User: How does a binder grip a surface where greasy, aromatic side chains lie right beside charged and polar ones? It has to cover the first kind without leaving the second short of partners. The site is a mostly helical patch on the NIF system FeS cluster assembly NifU N-terminal domain-containing protein from Mycoplasmopsis gallinacea, and the binder is a 122-residue nanobody.

Target: MHFNPNDAREIIMSNYKKAKEHKNVFHFVSETCSDDIFLYAKFENDVLVDYDYTAKGCSVFLSATEIFLNLVKNKTRNQIKELYALFDQFINQENLTEEQVKSLGDLWVFFNVKTHLNRVACALLTPKNLEKL

Starting nanobody: QVQLVESGGGLVQPGGSLRLSCAASGFTISDYVMGWYRQAPGKQRELVARFFFNGFTTYADSVKGRFTISGDNAKNTVYLQMNSLKPEDTAVYYCNANSGIAGDSGEVYDYWGQGTQVTVSS

This is the structural model for those sequences.
């Protein structure tokens, strides 16, 4: 059987495209920093029942991804949208109630990312893309 | 050099009031989340209140409605007004300043005062 080097390249590129199209696997990248995440997210009856991810980027992105996903596991899409909106409001120093701030759990550590302009996008990358699923 | 100095502790009867102060130096309190924690003998240190300088405050359920945290930028000082004190409020109270996420390294710096004793006794 004759092996064509161009066929090998096509095999690699075809399977790369298929990997990106696998059910429940999503790829989010930042246009403003080097943050990159492949997220597996499984919803059953509107509830995020399972997730896993591989990510690389800055510590703000990685920490926010881990904390946010832990908070929204076993939550509905609407609950995820609500937490994202609160986190976005919190980072932008908009008015929140005490109970809304408490609902952020450990996300409170991102109180200062607005003063680092490129860090708002890092903190919000995973939450913003997850809430749209 | 970062320094936090608590004052205002003491002995008080149940139902009484105290106001704790935390004078900060070496940093600006508006850049940090300021907090009060307490530790009773033989117990773990627990959160009492947080003050986010943009106006957000949070309280432990056990002190909500009785304690108020506040800040004064001009004096670089954070306060804890404690009303309706109970024997279970007896503890050493510590001021804390938290930097939040710092840079790409992901470090979070905590600074602690030496503490001030509050004793509520009949």
């Amino acid at each position: 059987m004759h092996f064509n080097p161009n066929d090998a390249r096509e095999i690699i590129m075809s399977n790369y495209k298929k990997a990106k199209e696998h059910k429940n696997v999503f790829h989010f990248v930042s246009e403003t920093c080097s943050d990159d995440i492949f997220l597996y997210a499984k919803f059953e009856n509107d509830v995020l029942v399972d997730y896993d991810y591989t990510a690389k980027g800055c510590s703000v992105f990685l920490s926010a991804t881990e904390i946010f996903l832990n908070l929204v596991k076993n939550k509905t899409r609407n609950q995820i949208k609500e937490l994202y909106a609160l986190f976005d409001q919190f980072i932008n120093q908009e008015n929140l109630t005490e109970e809304q701030v408490k609902s952020l759990g450990d996300l409170w550590v991102f109180f200062n990312v607005k003063t680092h302009l490129n860090r708002v996008a890092c903190a919000l990358l995973t939450p913003k893309n997850l809430e749209k699923l | 050099q970062v320094q936090l100095v608590e004052s205002g502790g003491g002995l008080v009867q149940p139902g009484g009031s105290l106001r704790l102060s935390c004078a900060a130096s070496g940093f600006t309190i508006s850049d940090y989340v300021m907090g009060w924690y307490r530790q009773a003998p033989g117990k773990q240190r627990e959160l009492v209140a947080r003050f986010f300088f943009n106006g957000f405050t949070t309280y432990a359920d056990s002190v909500k409605g009785r304690f108020t945290i506040s800040g004064d930028n001009a004096k670089n000082t954070v306060y804890l007004q404690m009303n309706s004190l109970k024997p279970e409020d007896t503890a050493v109270y510590y001021c804390n300043a938290n930097s939040g996420i710092a840079g790409d390294s992901g470090e979070v710096y905590d600074y602690w005062g030496q503490g001030t004793q509050v004793t509520v006794s009949s």

Advisor: All the structures and binding changes here come from computation, not experiment. Numbering runs sequentially along each chain, with no antibody scheme. At the start, CDR2 lies against target F90, V101 and W108, with E98 and K102 alongside. CDR1 meets target W108 and F111, and CDR3 runs past V109 and N112 toward S59. This design is the reference until a variant beats it.

User: Were the binder to carry N98M+G106Y, how would it fare?

Advisor: Likely far worse than the reference. In CDR3, N98 rests on target W108, and the G106 backbone hydrogen-bonds to target S59. The variant cannot be placed reliably on the target. Either larger side chain may crowd the interface, but their effects cannot be separated.

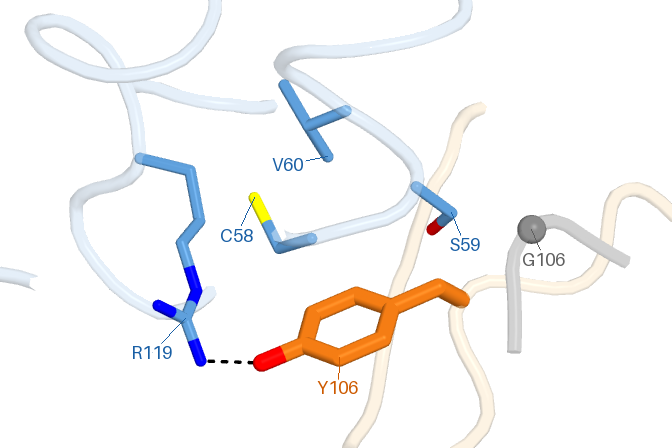
G106Y near target C58, S59, V60 and R119, with the old residue gray, the new one orange and target residues blue. The close-ups each come from a single predicted structure, whose polar contacts are dashed; the text counts only contacts that most of the models share.

User: Is predicted binding lower or higher after Y59R?

Advisor: Higher, by prediction. This CDR2 position keeps its backbone hydrogen bonds to target E98 and K102, and arginine adds a salt bridge to E98, while binder K64 loses its own bridge to that glutamate. Arginine is plausibly the better-placed partner for the acid. This variant becomes the reference.

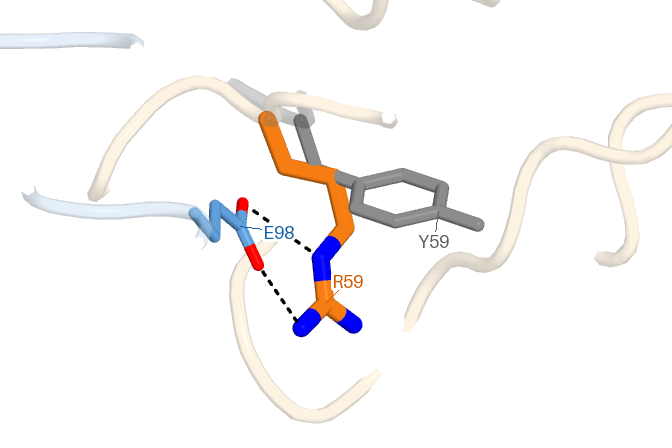
Y59R beside target E98.

User: Is V33K expected to bind less well than the reference?

Advisor: No, comparable binding is predicted. Like valine, lysine at this CDR1 position lies against target W108 and F111, presumably using its hydrocarbon stem. Binder F52 loses contact with target V101, with no evident net cost. V33 stays.

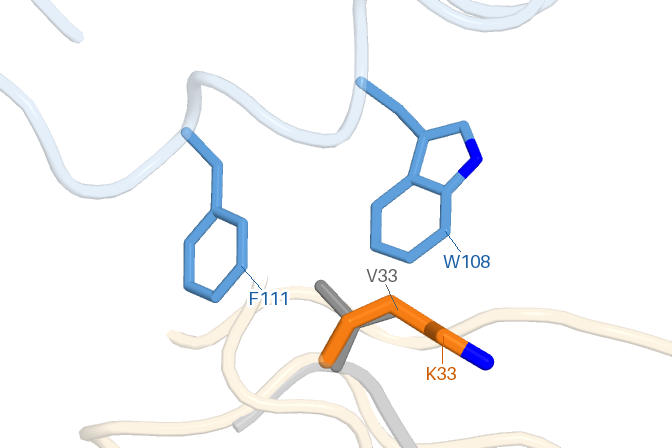
V33K beside target W108 and F111.

User: What is the expected outcome of V33I+R59S?

Advisor: Binding is predicted to be greatly impaired. In the reference, V33 touches target W108 and F111, and R59 pairs with target E98, but the variant yields no trustworthy arrangement to compare. Serine cannot form that salt bridge, which may matter, though the bulkier isoleucine could also contribute.

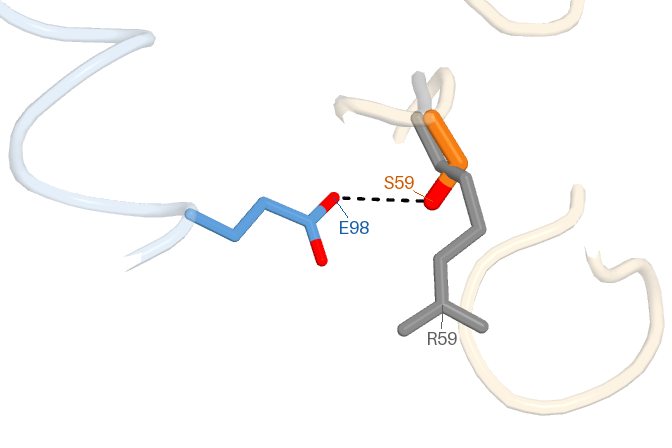
Binder mutation R59S beside target E98.

User: How does F53N+G100Y change binding?

Advisor: It is predicted to erode binding severely. F53 in CDR2 leans on target Q93 and F111, while G100 in CDR3 only grazes target V109 and F111. No dependable complex emerges for the variant. Losing one ring could remove useful packing, and adding another where there was no side chain could distort CDR3.

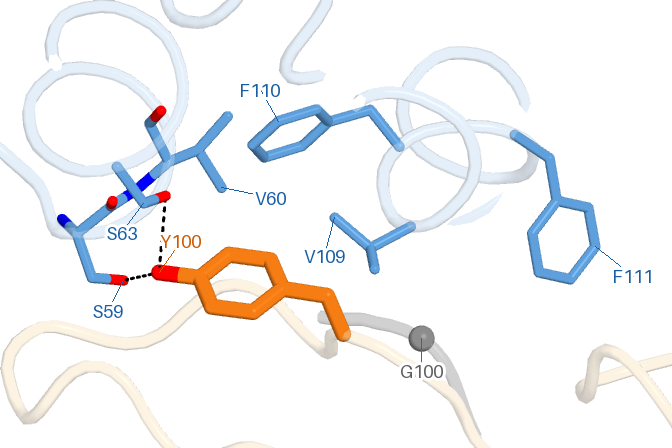
G100Y among target S59, V60, S63, V109, F110 and F111.

User: How would the binder fare with N98T?

Advisor: Likely worse than the reference. Both asparagine and threonine sit against target W108, so the contacts do not explain the drop. Threonine branches close to the backbone, which may suit the base of CDR3 less well. N98 stays.

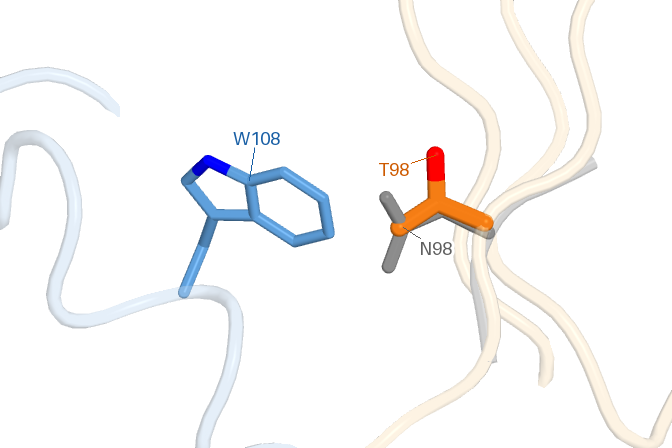
N98T beside target W108.

User: Does D31K+D104T make predicted binding lower or higher?

Advisor: Neither; it is predicted to be essentially the same. Position 31 in CDR1 skims target F111 with either charge. In CDR3, D104 has a backbone hydrogen bond to target S59 and a salt bridge to target R119, whereas threonine makes no lasting contact. That bridge seems dispensable, perhaps because water competes for both charges. The reference is unchanged.

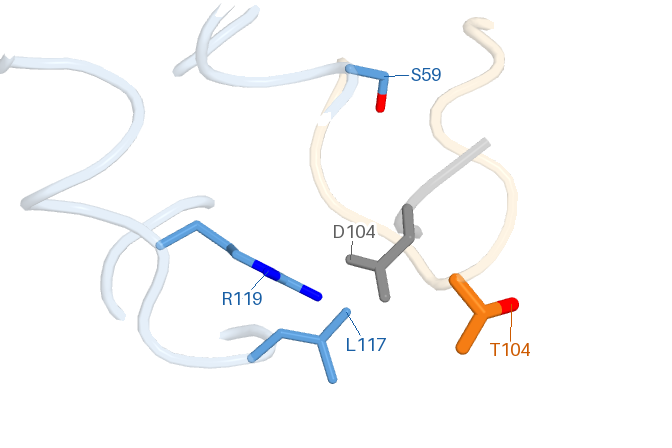
D104T near target S59, L117 and R119.

User: Is V33A+S99E predicted to bind less well than the reference?

Advisor: No, similar binding is expected. Alanine still reaches target W108 and F111. Position 99 in CDR3 bonds to target N112 through its backbone, which glutamate does too. Elsewhere, binder T58 loses contact with target E98, while binder D61 escapes the nearby like charge of target E99, changes that may offset each other. Neither mutation is kept.

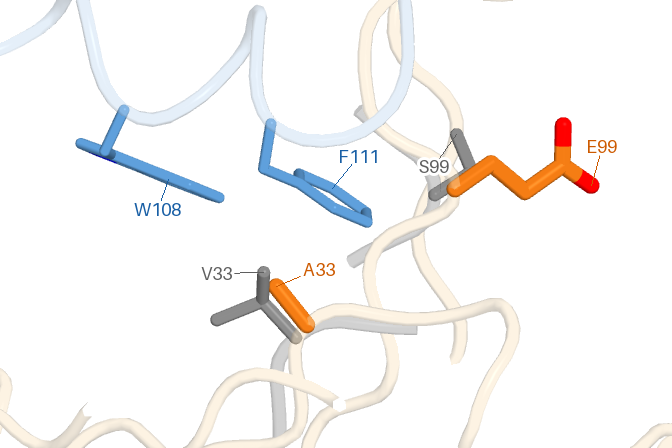
V33A+S99E with target W108 and F111.

User: Give the expected outcome of F53T+G103V.

Advisor: Likely improved relative to the reference. T53 keeps the contact with target F111 but gives up Q93. In CDR3, G103 only brushes target S59 and L117, whereas valine settles against target R119, and binder V108 now meets target V109. Binder F56 loses target F90, D104 loses its bridge to target R119, and G106 its bond to target S59. The new nonpolar contacts may outweigh these losses, though neither mutation can be credited alone. Both enter the reference.

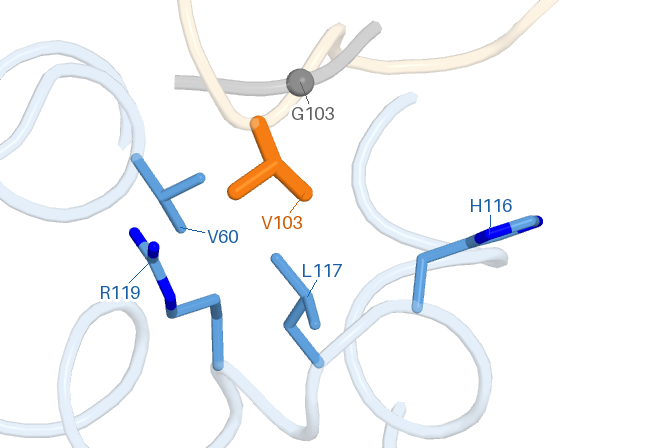
G103V among target V60, H116, L117 and R119.

User: Were the binder to carry R50K+S99T, how would it compare?

Advisor: Likely worse. Lysine at CDR2 position 50 still touches target W108, as arginine does. T99 loses the backbone hydrogen bond to target N112, keeping only glancing contact with it and F111. Binder V103 gains target L117, apparently without making up the difference. The missing bond is a plausible cause, but lysine may also cover the tryptophan less well than arginine's flat end group.

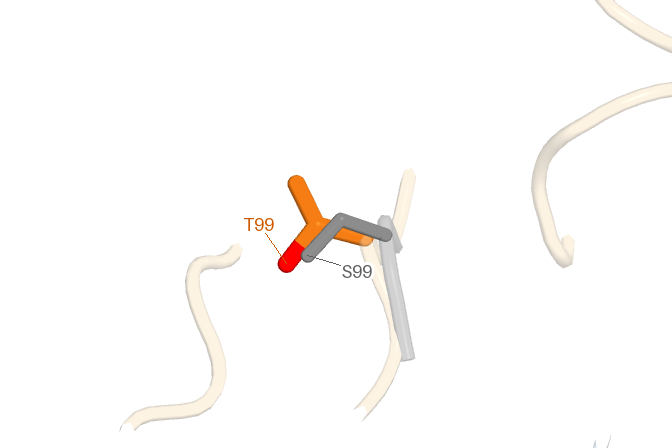
S99T in the binder, with no target residue close enough to be drawn.

User: Is modelled binding lower or higher with R59G+G100S?

Advisor: Much lower, by prediction, and the variant has no well-defined binding position. Glycine removes the side chain that pairs with target E98 and may loosen the backbone that bonds to E98 and K102. Serine replaces a glycine lying lightly against target V109, F111 and N112. Either could be responsible.

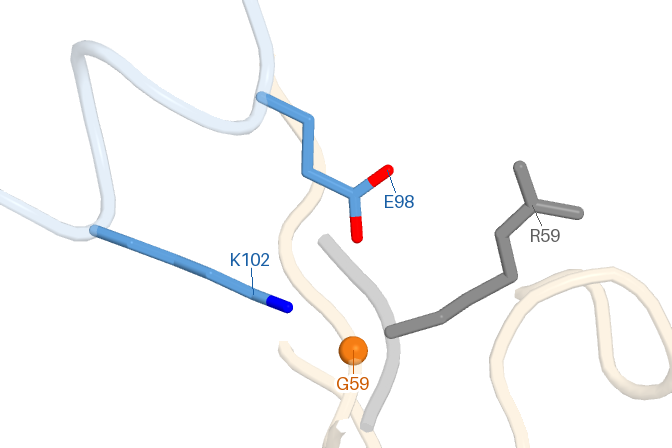
R59G beside target E98 and K102.

User: Would R59K+D104Q be expected to bind less well?

Advisor: Yes, weaker binding is predicted. K59 preserves the backbone bonds and the salt bridge to target E98, and Q104 gives up only a faint contact with target S59. The clearer losses are indirect: binder I101 no longer bonds to target N112, and binder V108 leaves target V109. This suggests a shift in CDR3, though which mutation causes it is unclear.

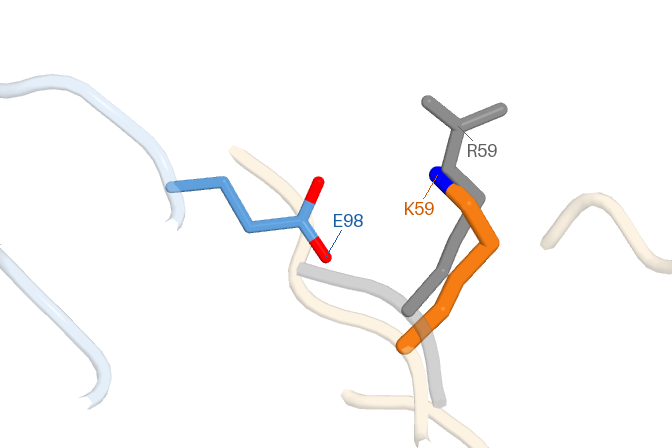
R59K beside target E98.

User: Briefly, what does S99K+V103A do to binding?

Advisor: It is predicted to boost binding. K99 retains the backbone hydrogen bond to target N112, and position 103 trades valine's contact with target R119 for alanine's with target L117. A methyl group against leucine may be the neater fit, but the lysine could contribute too. This variant is the new reference.

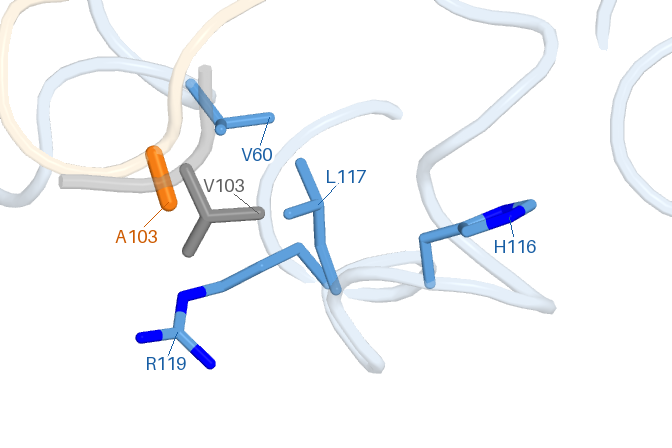
V103A among target V60, H116, L117 and R119.

User: How would a binder carrying F56P fare?

Advisor: Likely far worse than the reference. This CDR2 phenylalanine spans target E94, N95, L96 and V101. Proline reaches only V101, and binder T53 also loses target F111. The broad ring appears to cover the target's loop in a way proline cannot, and proline may bend CDR2 as well.

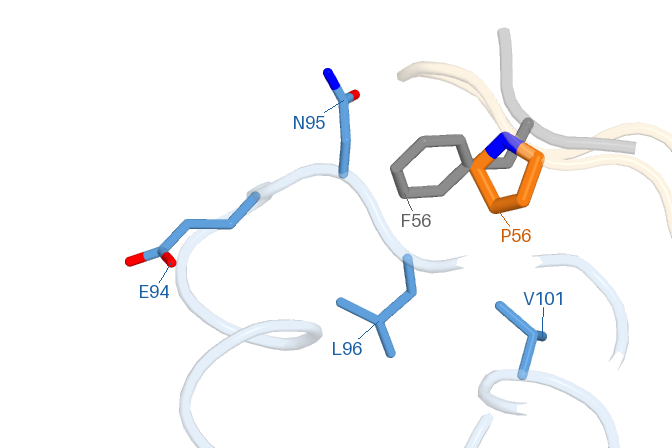
F56P beside target E94, N95, L96 and V101.

User: Is predicted binding lower or higher after G100Y+S105F?

Advisor: Far lower, as modelled. Both CDR3 residues make only light contact in the reference, G100 with target V109, F111 and N112, and S105 with target S59. With both made aromatic, no convincing complex appears. Every variant replacing G100 fares badly, hinting that the loop needs glycine's size or flexibility, although each carries a second mutation.

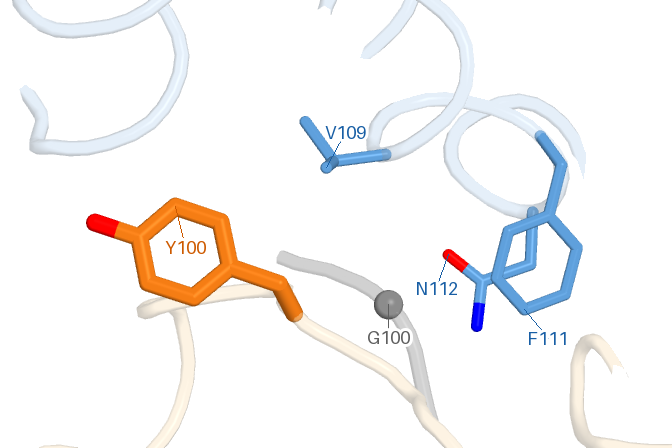
G100Y beside target V109, F111 and N112.

User: Is F52N expected to bind less well than the reference?

Advisor: Yes, much weaker binding is predicted. F52 in CDR2 nestles among target F90, V101 and W108, and with asparagine the binder's placement becomes uncertain. A small polar amide probably cannot fill that hydrophobic space, and burying it would cost its hydrogen bonds to water.

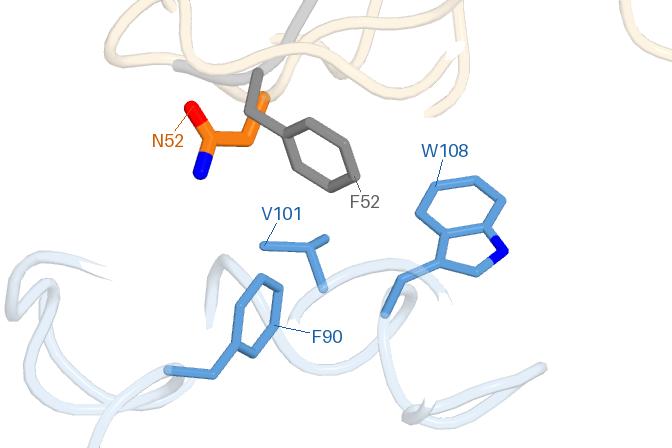
F52N, laid onto the reference's pose, with target F90, V101 and W108.

User: Which design comes out best overall?

Advisor: The one carrying F53T+Y59R+S99K+G103A relative to the start. It is predicted to bind far better than the starting nanobody, with moderate confidence in the modelled interface.

Its sequence: QVQLVESGGGLVQPGGSLRLSCAASGFTISDYVMGWYRQAPGKQRELVARFFTNGFTTRADSVKGRFTISGDNAKNTVYLQMNSLKPEDTAVYYCNANKGIAADSGEVYDYWGQGTQVTVSS

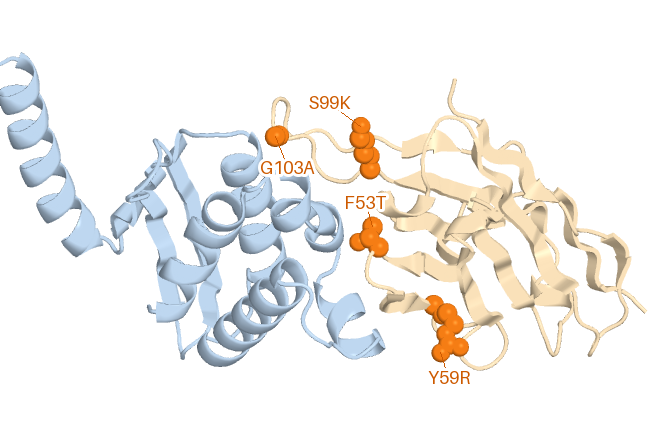
The whole final complex, with the target pale blue, the binder pale orange and the side chains that differ from the start as orange spheres.

User: What does this target want from a binder?

Advisor: The predictions favor an aromatic core in CDR2 with a positive charge beside it. Single mutations support F52 against target F90, V101 and W108, F56 across the target's E94 to L96 loop, and R59 opposite target E98. They also favor N98 over threonine next to target W108.

In CDR3, the predictions favor preserving the backbone hydrogen bonds from binder 99 and 101 to target N112, and from 101 to target V109. On the less direct evidence of paired mutations, they favor glycine at 100, a small nonpolar residue at 103, threonine at 53, lysine at 99 and arginine at 50. Binder position 33 accepts alanine or lysine, and the salt bridge from D104 appears optional.

The changes to avoid are removing the rings at binder 52 and 56, as asparagine and proline do, and, less certainly, shortening R59 or putting bulky rings at 100, 105 or 106.